The target is a SagB-type dehydrogenase domain-containing protein from Acetobacteraceae.

Target sequence: MADLSTDSLGRLLGALASRPGVLPKYRYASAGTLYPVQAYLSLPAPGVPGLPPGCHYHDPEAHALAPVSDHPAGDVPLLLLIAQMAAIEPVYGALSEDFCMLEAGYMTAALEDAAAEAGLALEDAGDPAGWDRPGLTTALALDATHAPLLALRISAR

Starting minibinder sequence: MSEYKKLVIEYGKLDGRERQEAYFYFDDDDDDDEVERAEDLIERGIKRVESRFPDRLADLSIVFEEVERRRRR

A model of the two together, with the target as the first chain:
Amino acid sequence: MADLSTDSLGRLLGALASRPGVLPKYRYASAGTLYPVQAYLSLPAPGVPGLPPGCHYHDPEAHALAPVSDHPAGDVPLLLLIAQMAAIEPVYGALSEDFCMLEAGYMTAALEDAAAEAGLALEDAGDPAGWDRPGLTTALALDATHAPLLALRISAR
Amino acid sequence: MSEYKKLVIEYGKLDGRERQEAYFYFDDDDDDDEVERAEDLIERGIKRVESRFPDRLADLSIVFEEVERRRRR
Repeated sequence: MADLSTDSLGRLLGALASRPGVLPKYRYASAGTLYPVQAYLSLPAPGVPGLPPGCHYHDPEAHALAPVSDHPAGDVPLLLLIAQMAAIEPVYGALSEDFCMLEAGYMTAALEDAAAEAGLALEDAGDPAGWDRPGLTTALALDATHAPLLALRISAR
Repeated sequence: MSEYKKLVIEYGKLDGRERQEAYFYFDDDDDDDEVERAEDLIERGIKRVESRFPDRLADLSIVFEEVERRRRR
């Protein structure tokens, strides 16, 4: 089980990176152009070459991983899609979670295409809204404004 | 100035129908493949949410009503 690397993970997460322009351009659509859904990478020990175990936030504008904790969210490599509800609730109120879930779907479709090109596979890894919330909160440094949406297992093809 | 394409998605909930307007922004230098890819991602993404979370968006009725291209002149 070989070929997770900073290069292949970077190509995967490139699907979520914004492009430069007059305004930042994303490869997927979002309600109100708010882009409230964030991506976190969780790597179990020993990590991959150049990227330590634990949880990392993907900054789409910088296309960079920023460490969040040294505590993995699971025992396999995971990509977690988490809504920052504070970014969308002032605009869309009670519809906000629906729109974030739909957006997580758009993001997953984009990620699947990038995974295929990078030699990676993505598989549904369950419903993180139902996971041990204190554990997930510790691993990802979440607060009450975050809503977990989807978890995807990353593996080499 | 950037142009944008607005995609409209409607879906059903127990208390009536709801509507999402999803946006792409592009300029005249972006190619048509990006537009087609955005439409494909929405269709595939909606199907994934329907399949994965059938109880979250009950009676989902996805209507791809209109792909609008707008230009400032």

All structures here are computed, and each effect comes from comparing predicted interfaces rather than from measurement.

## Variant 1: positions 13, 25 and 41

With the starting binder as the template, the replacements are K to S at position 13, Y to S at position 25 and L to M at position 41. Their predicted effect on binding is negative. In the template, these residues respectively pair with target D98, touch target T33, and rest against target Y28, A109 and A110. The variant cannot be placed reliably, so its contacts are unknown.

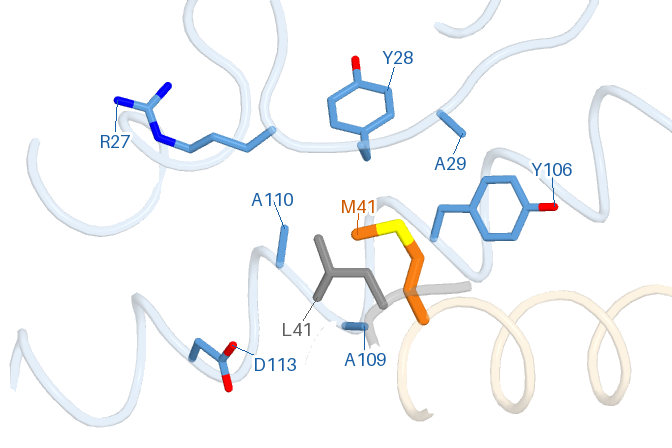
L to M at position 41 near target Y28, A109 and A110, with the old side chain gray, the new one orange and target residues blue. Here and below, any dashes link polar atoms that lie close in one sampled model; only those that persist from model to model count as bonds in the text.

## Variant 2: positions 30 and 44

This variant changes D to K at position 30 and R to V at position 44. Predicted binding strength is lower than for the template. Binder loop residue 30 loses its salt bridge to target K25 and now shares its charge, a plausible penalty. On the helix, valine still touches target A109 but cannot hydrogen-bond to its backbone or pair with target D113.

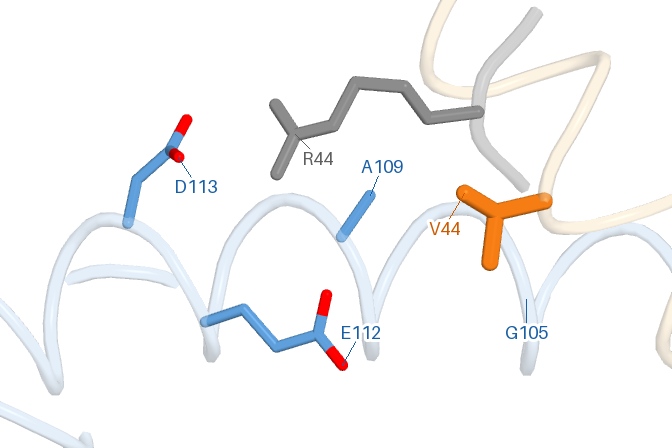
R to V at position 44, with target A109, E112 and D113.

## Variant 3: positions 6, 49 and 57

The replacements are K to R at position 6, V to A at position 49 and L to F at position 57. Against the template, the variant wins on predicted affinity. Binder residue 6 has no lasting contact either way. The smaller helix residue 49 keeps target L102 and releases M101, which the loop's new F57 picks up alongside target D98 and L102. The ring may cover this largely nonpolar patch better, though no replacement is tested alone. All three enter the template.

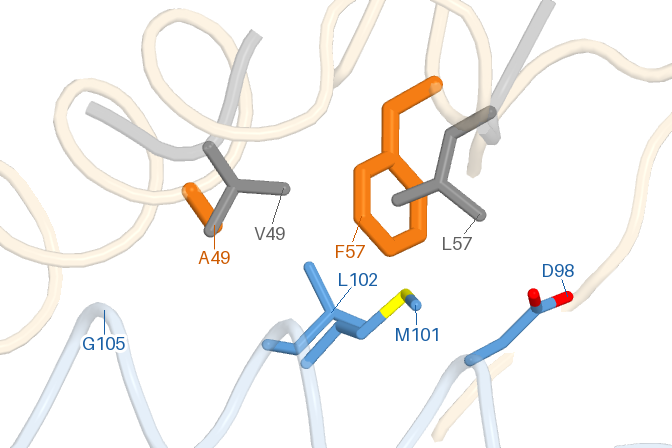
L to F at position 57 and V to A at position 49, with target D98, M101 and L102.

## Variant 4: positions 1, 20 and 45

Here the binder takes M to I at position 1, Q to I at position 20 and G to M at position 45. Its predicted association with the target deteriorates sharply, and no dependable pose emerges. In the template, residue 1 is off the interface, Q20 hydrogen-bonds to target Y106, and G45 grazes target G105, Y106 and A109. Methionine may not fit in that narrow gap.

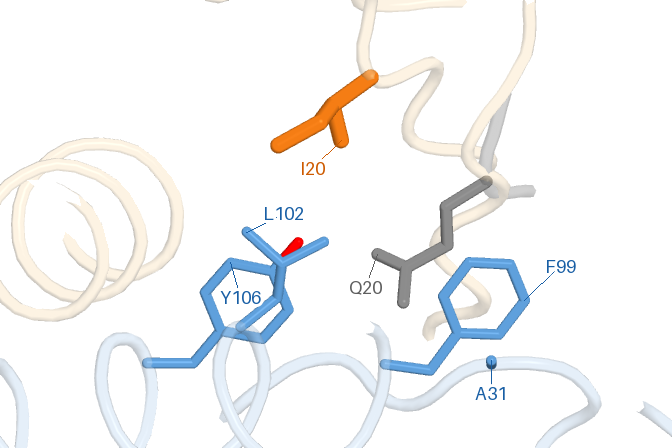
Q to I at position 20 near target A31, F99, L102 and Y106, with the variant laid onto the template's pose.

## Variant 5: positions 20, 34 and 37

This variant has Q to L at position 20, E to D at position 34 and R to E at position 37. The modelled interaction roughly keeps the template's strength. On the second strand, leucine trades the hydrogen bond to target Y106 for nonpolar contact with target L95 and F99, perhaps an even exchange. The shorter binder D34 loses a salt bridge to target R19, while residue 37 had little contact to lose.

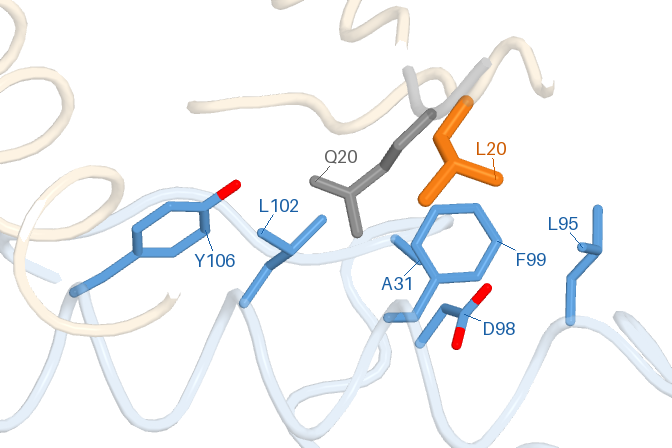
Q to L at position 20, with target L95, F99 and Y106.

## Variant 6: positions 20, 48 and 52

Q to L at position 20 now comes with R to I at position 48 and R to A at position 52. The predicted effect on binding is about neutral. Binder L20 lies against target L95, F99 and L102. The helix gives up salt bridges to target E112, D124 and D127, while its I48 meets target G105, T108 and A109. Nonpolar gains may offset polar losses.

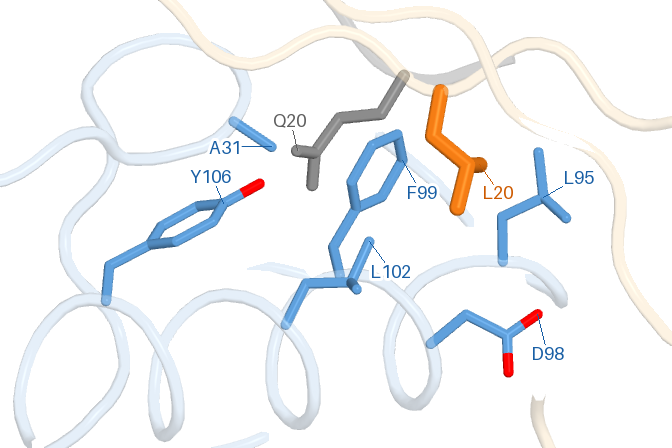
Q to L at position 20, with target L95, F99 and L102.

## Variant 7: positions 22 and 45

The replacements are A to I at position 22 and G to W at position 45. Predicted binding strength falls far below the template's. Isoleucine touches target A29 instead of S30, and tryptophan presses on target Y28, A29 and Y106. Meanwhile, binder Y23 loses its backbone hydrogen bond to target S30, suggesting that the added bulk pushes the strand out of place.

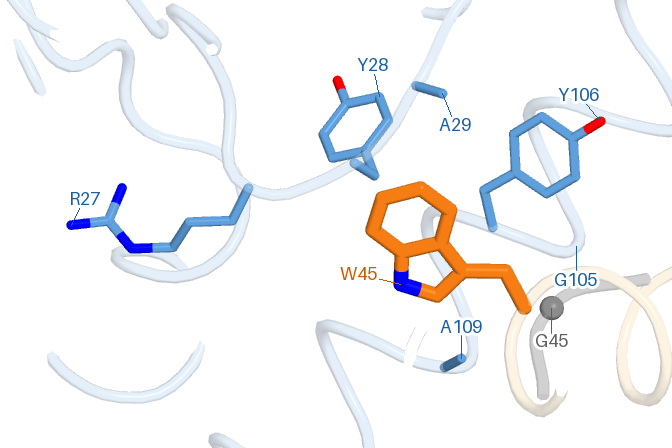
G to W at position 45, with target Y28, A29 and Y106.

## Variant 8: positions 19, 30 and 53

This variant changes R to Y at position 19, D to E at position 30 and F to W at position 53. It roughly ties with the template on predicted affinity. Binder residue 19 stays peripheral, and E30 keeps the salt bridge to target R19 but drops the one to K25. Tryptophan retains target M101 and reaches L149, so this loop site seems to accept a larger ring.

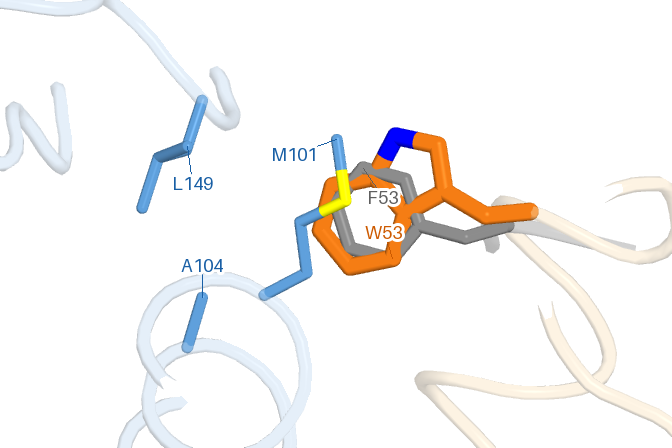
F to W at position 53, with target M101 and L149.

## Variant 9: positions 23 and 53

With Y to L at position 23 and F to I at position 53, the predicted association weakens. Binder residue 23 keeps target T33 but loses contact with G32 and the backbone hydrogen bond to S30. Isoleucine still touches target M101, though perhaps less fully than a ring. Either replacement could be responsible.

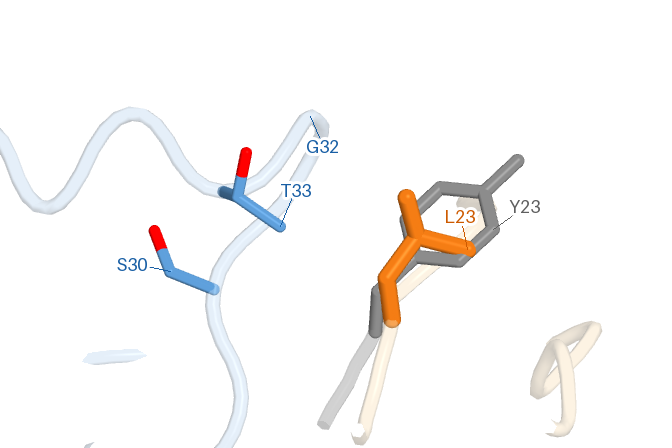
Y to L at position 23, with target S30, G32 and T33.

## Variant 10: positions 1, 20 and 53

The replacements are M to K at position 1, Q to N at position 20 and F to L at position 53. The modelled interaction loses strength against the template, and the binder shifts. Residue 1 remains out of contact, and leucine keeps target M101. The shorter asparagine touches only target L95, giving up A31, F99, L102 and Y106. Binder K13 also loses its salt bridge to target D98.

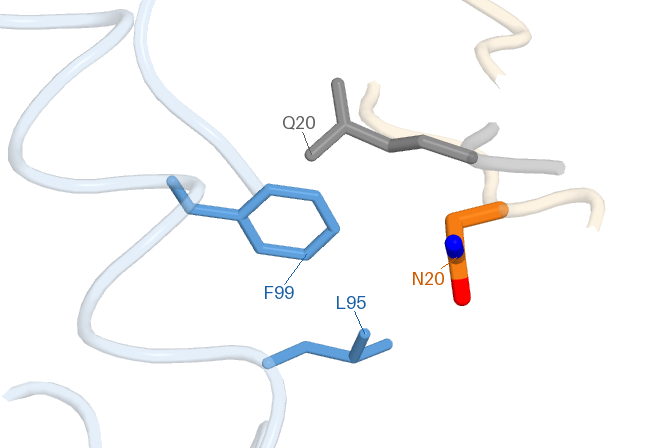
Q to N at position 20 near target L95 and F99, with the old binder laid onto the new pose.

## Variant 11: positions 11, 27 and 46

This variant has Y to K at position 11, D to Y at position 27 and I to L at position 46. The predicted effect on binding is negative. On the first strand, tyrosine hydrogen-bonded to target D98, whereas lysine finds no partner despite its complementary charge. Binder residue 27 exchanges a salt bridge to target K25 for contact with L23, and residue 46 loosens against target Y106.

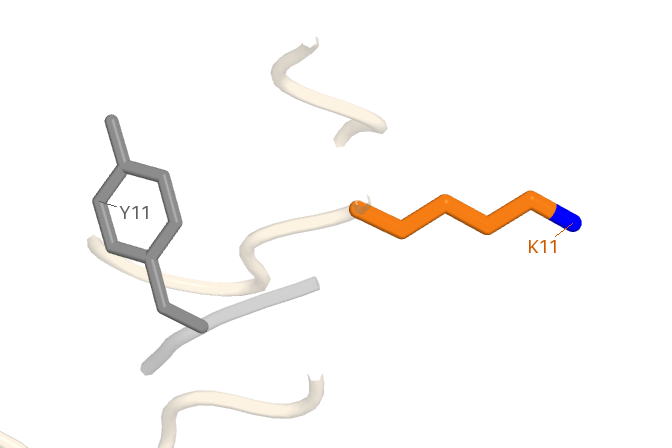
Y to K at position 11, with the old binder laid onto the new pose and no target residue close enough to draw.

## Variant 12: positions 7 and 48

The replacements are L to I at position 7 and R to I at position 48. Predicted binding strength is higher than for the template. Binder residue 7 loses only a glancing contact. Residue 48 gives up its salt bridge to target E112, keeps G105 and T108, and adds A109, small residues that plausibly suit a compact nonpolar partner. Variant 6 only tied with this same isoleucine, so the accompanying replacements appear to matter. Both changes join the template.

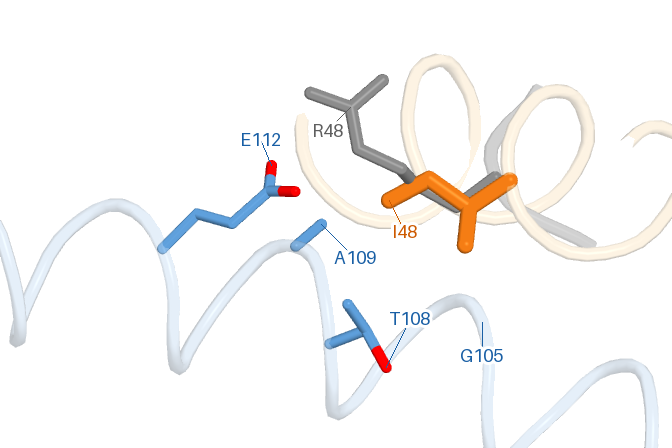
R to I at position 48, with target G105, T108, A109 and E112.

## Variant 13: positions 22 and 57

This variant changes A to W at position 22 and F to D at position 57. Against the template, it loses heavily on predicted affinity. Tryptophan reaches target A31, F99, L102 and Y106, apparently displacing binder Q20. Aspartate abandons the ring's contacts with target D98, M101 and L102, and its charge is a poor match for D98.

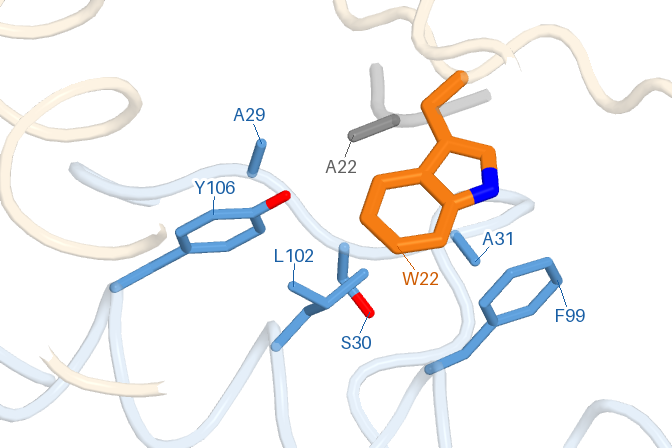
A to W at position 22, with target A31, F99, L102 and Y106.

## Variant 14: positions 9, 18 and 59

With I to Q at position 9, E to K at position 18 and D to G at position 59, the predicted association deteriorates greatly. Glutamine gains a hydrogen bond to target Y106, lysine takes over binder K13's salt bridge to target D98, and residue 59 stays unengaged. These contacts hardly explain so large a loss, though a polar strand residue or a flexible glycine might unsettle the fold.

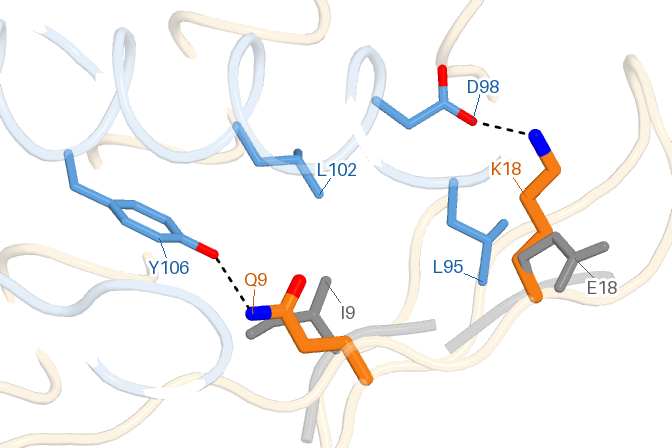
E to K at position 18 and I to Q at position 9, with target L95, D98 and Y106.

## Variant 15: positions 10 and 39

The replacements are E to R at position 10 and E to M at position 39. The modelled interaction is weaker than the template's. Neither position holds a contact before or after, so any effect is presumably indirect. Elsewhere, binder Y11 loses target L102 and binder E18 loses target L95.

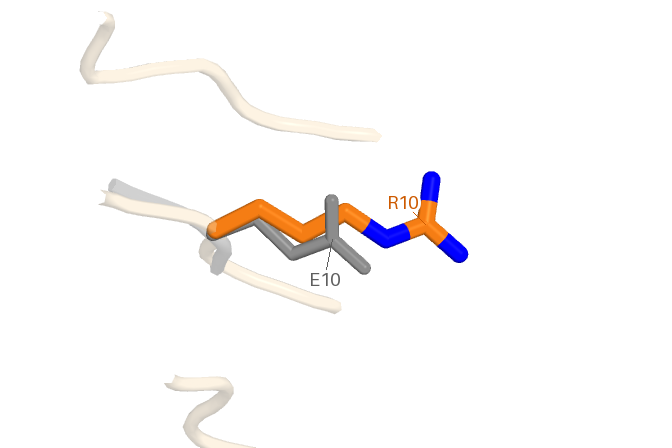
E to R at position 10, with no target residue near enough to show.

## Variant 16: positions 18 and 44

This variant has E to V at position 18 and R to E at position 44. The predicted effect on binding is roughly neutral. Valine keeps target L95 and adds F99. Glutamate still touches target A109 but forfeits the hydrogen bond to its backbone and the salt bridges to target E112 and D113. Either those bonds contribute little or the valine compensates.

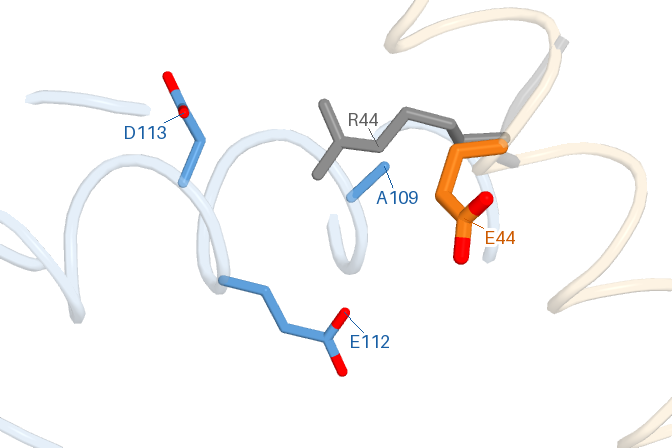
R to E at position 44, with target A109, E112 and D113.

## Variant 17: positions 20 and 45

The replacements are Q to V at position 20 and G to Y at position 45. Predicted binding strength is far lower than for the template, and the pose is too uncertain to read. Valine cannot supply glutamine's hydrogen bond to target Y106, and tyrosine probably crowds target G105, Y106 and A109. Every enlargement of binder G45 accompanies a large predicted loss, though always with other replacements.

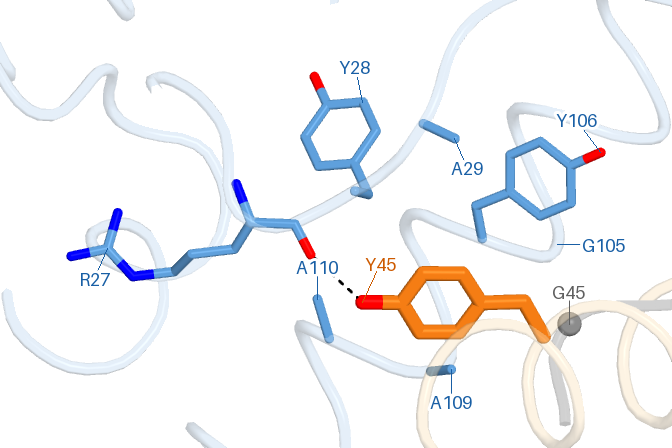
G to Y at position 45, with target G105, Y106 and A109.

## What the target wants from a binder

The best design is variant 12, predicted to bind far better than the start, with a confidently modelled interface. It carries R6, I7, I48, A49 and F57.

Final sequence: MSEYKRIVIEYGKLDGRERQEAYFYFDDDDDDDEVERAEDLIERGIKIAESRFPDRFADLSIVFEEVERRRRR

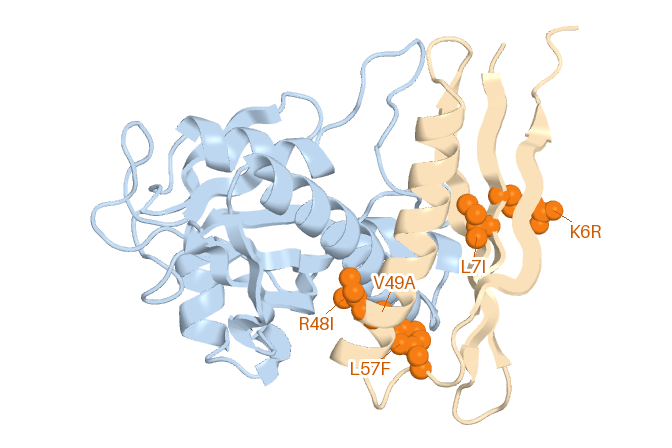
The final complex, with the target pale blue, the binder pale orange and side chains that differ from the start as orange spheres.

The predictions favor nonpolar coverage of the target helix spanning M101 to A110. On the binder, that means L41, I42 and I48, a small A49 beside F57, and an aromatic ring at position 53. They also favor keeping binder Y11 and K13 against target D98, Y23 bonded to the backbone of target S30, and acidic residues at positions 27 and 30 facing target K25 and R19. Position 20 accepts glutamine or leucine, and the salt bridges from binder positions 34, 44, 48 and 52 appear negotiable.

The predictions disfavor bulk at binder positions 45 and 22, even when it adds contacts, and an acidic residue at position 57. Because every variant combines replacements, these preferences remain inferences from shared patterns.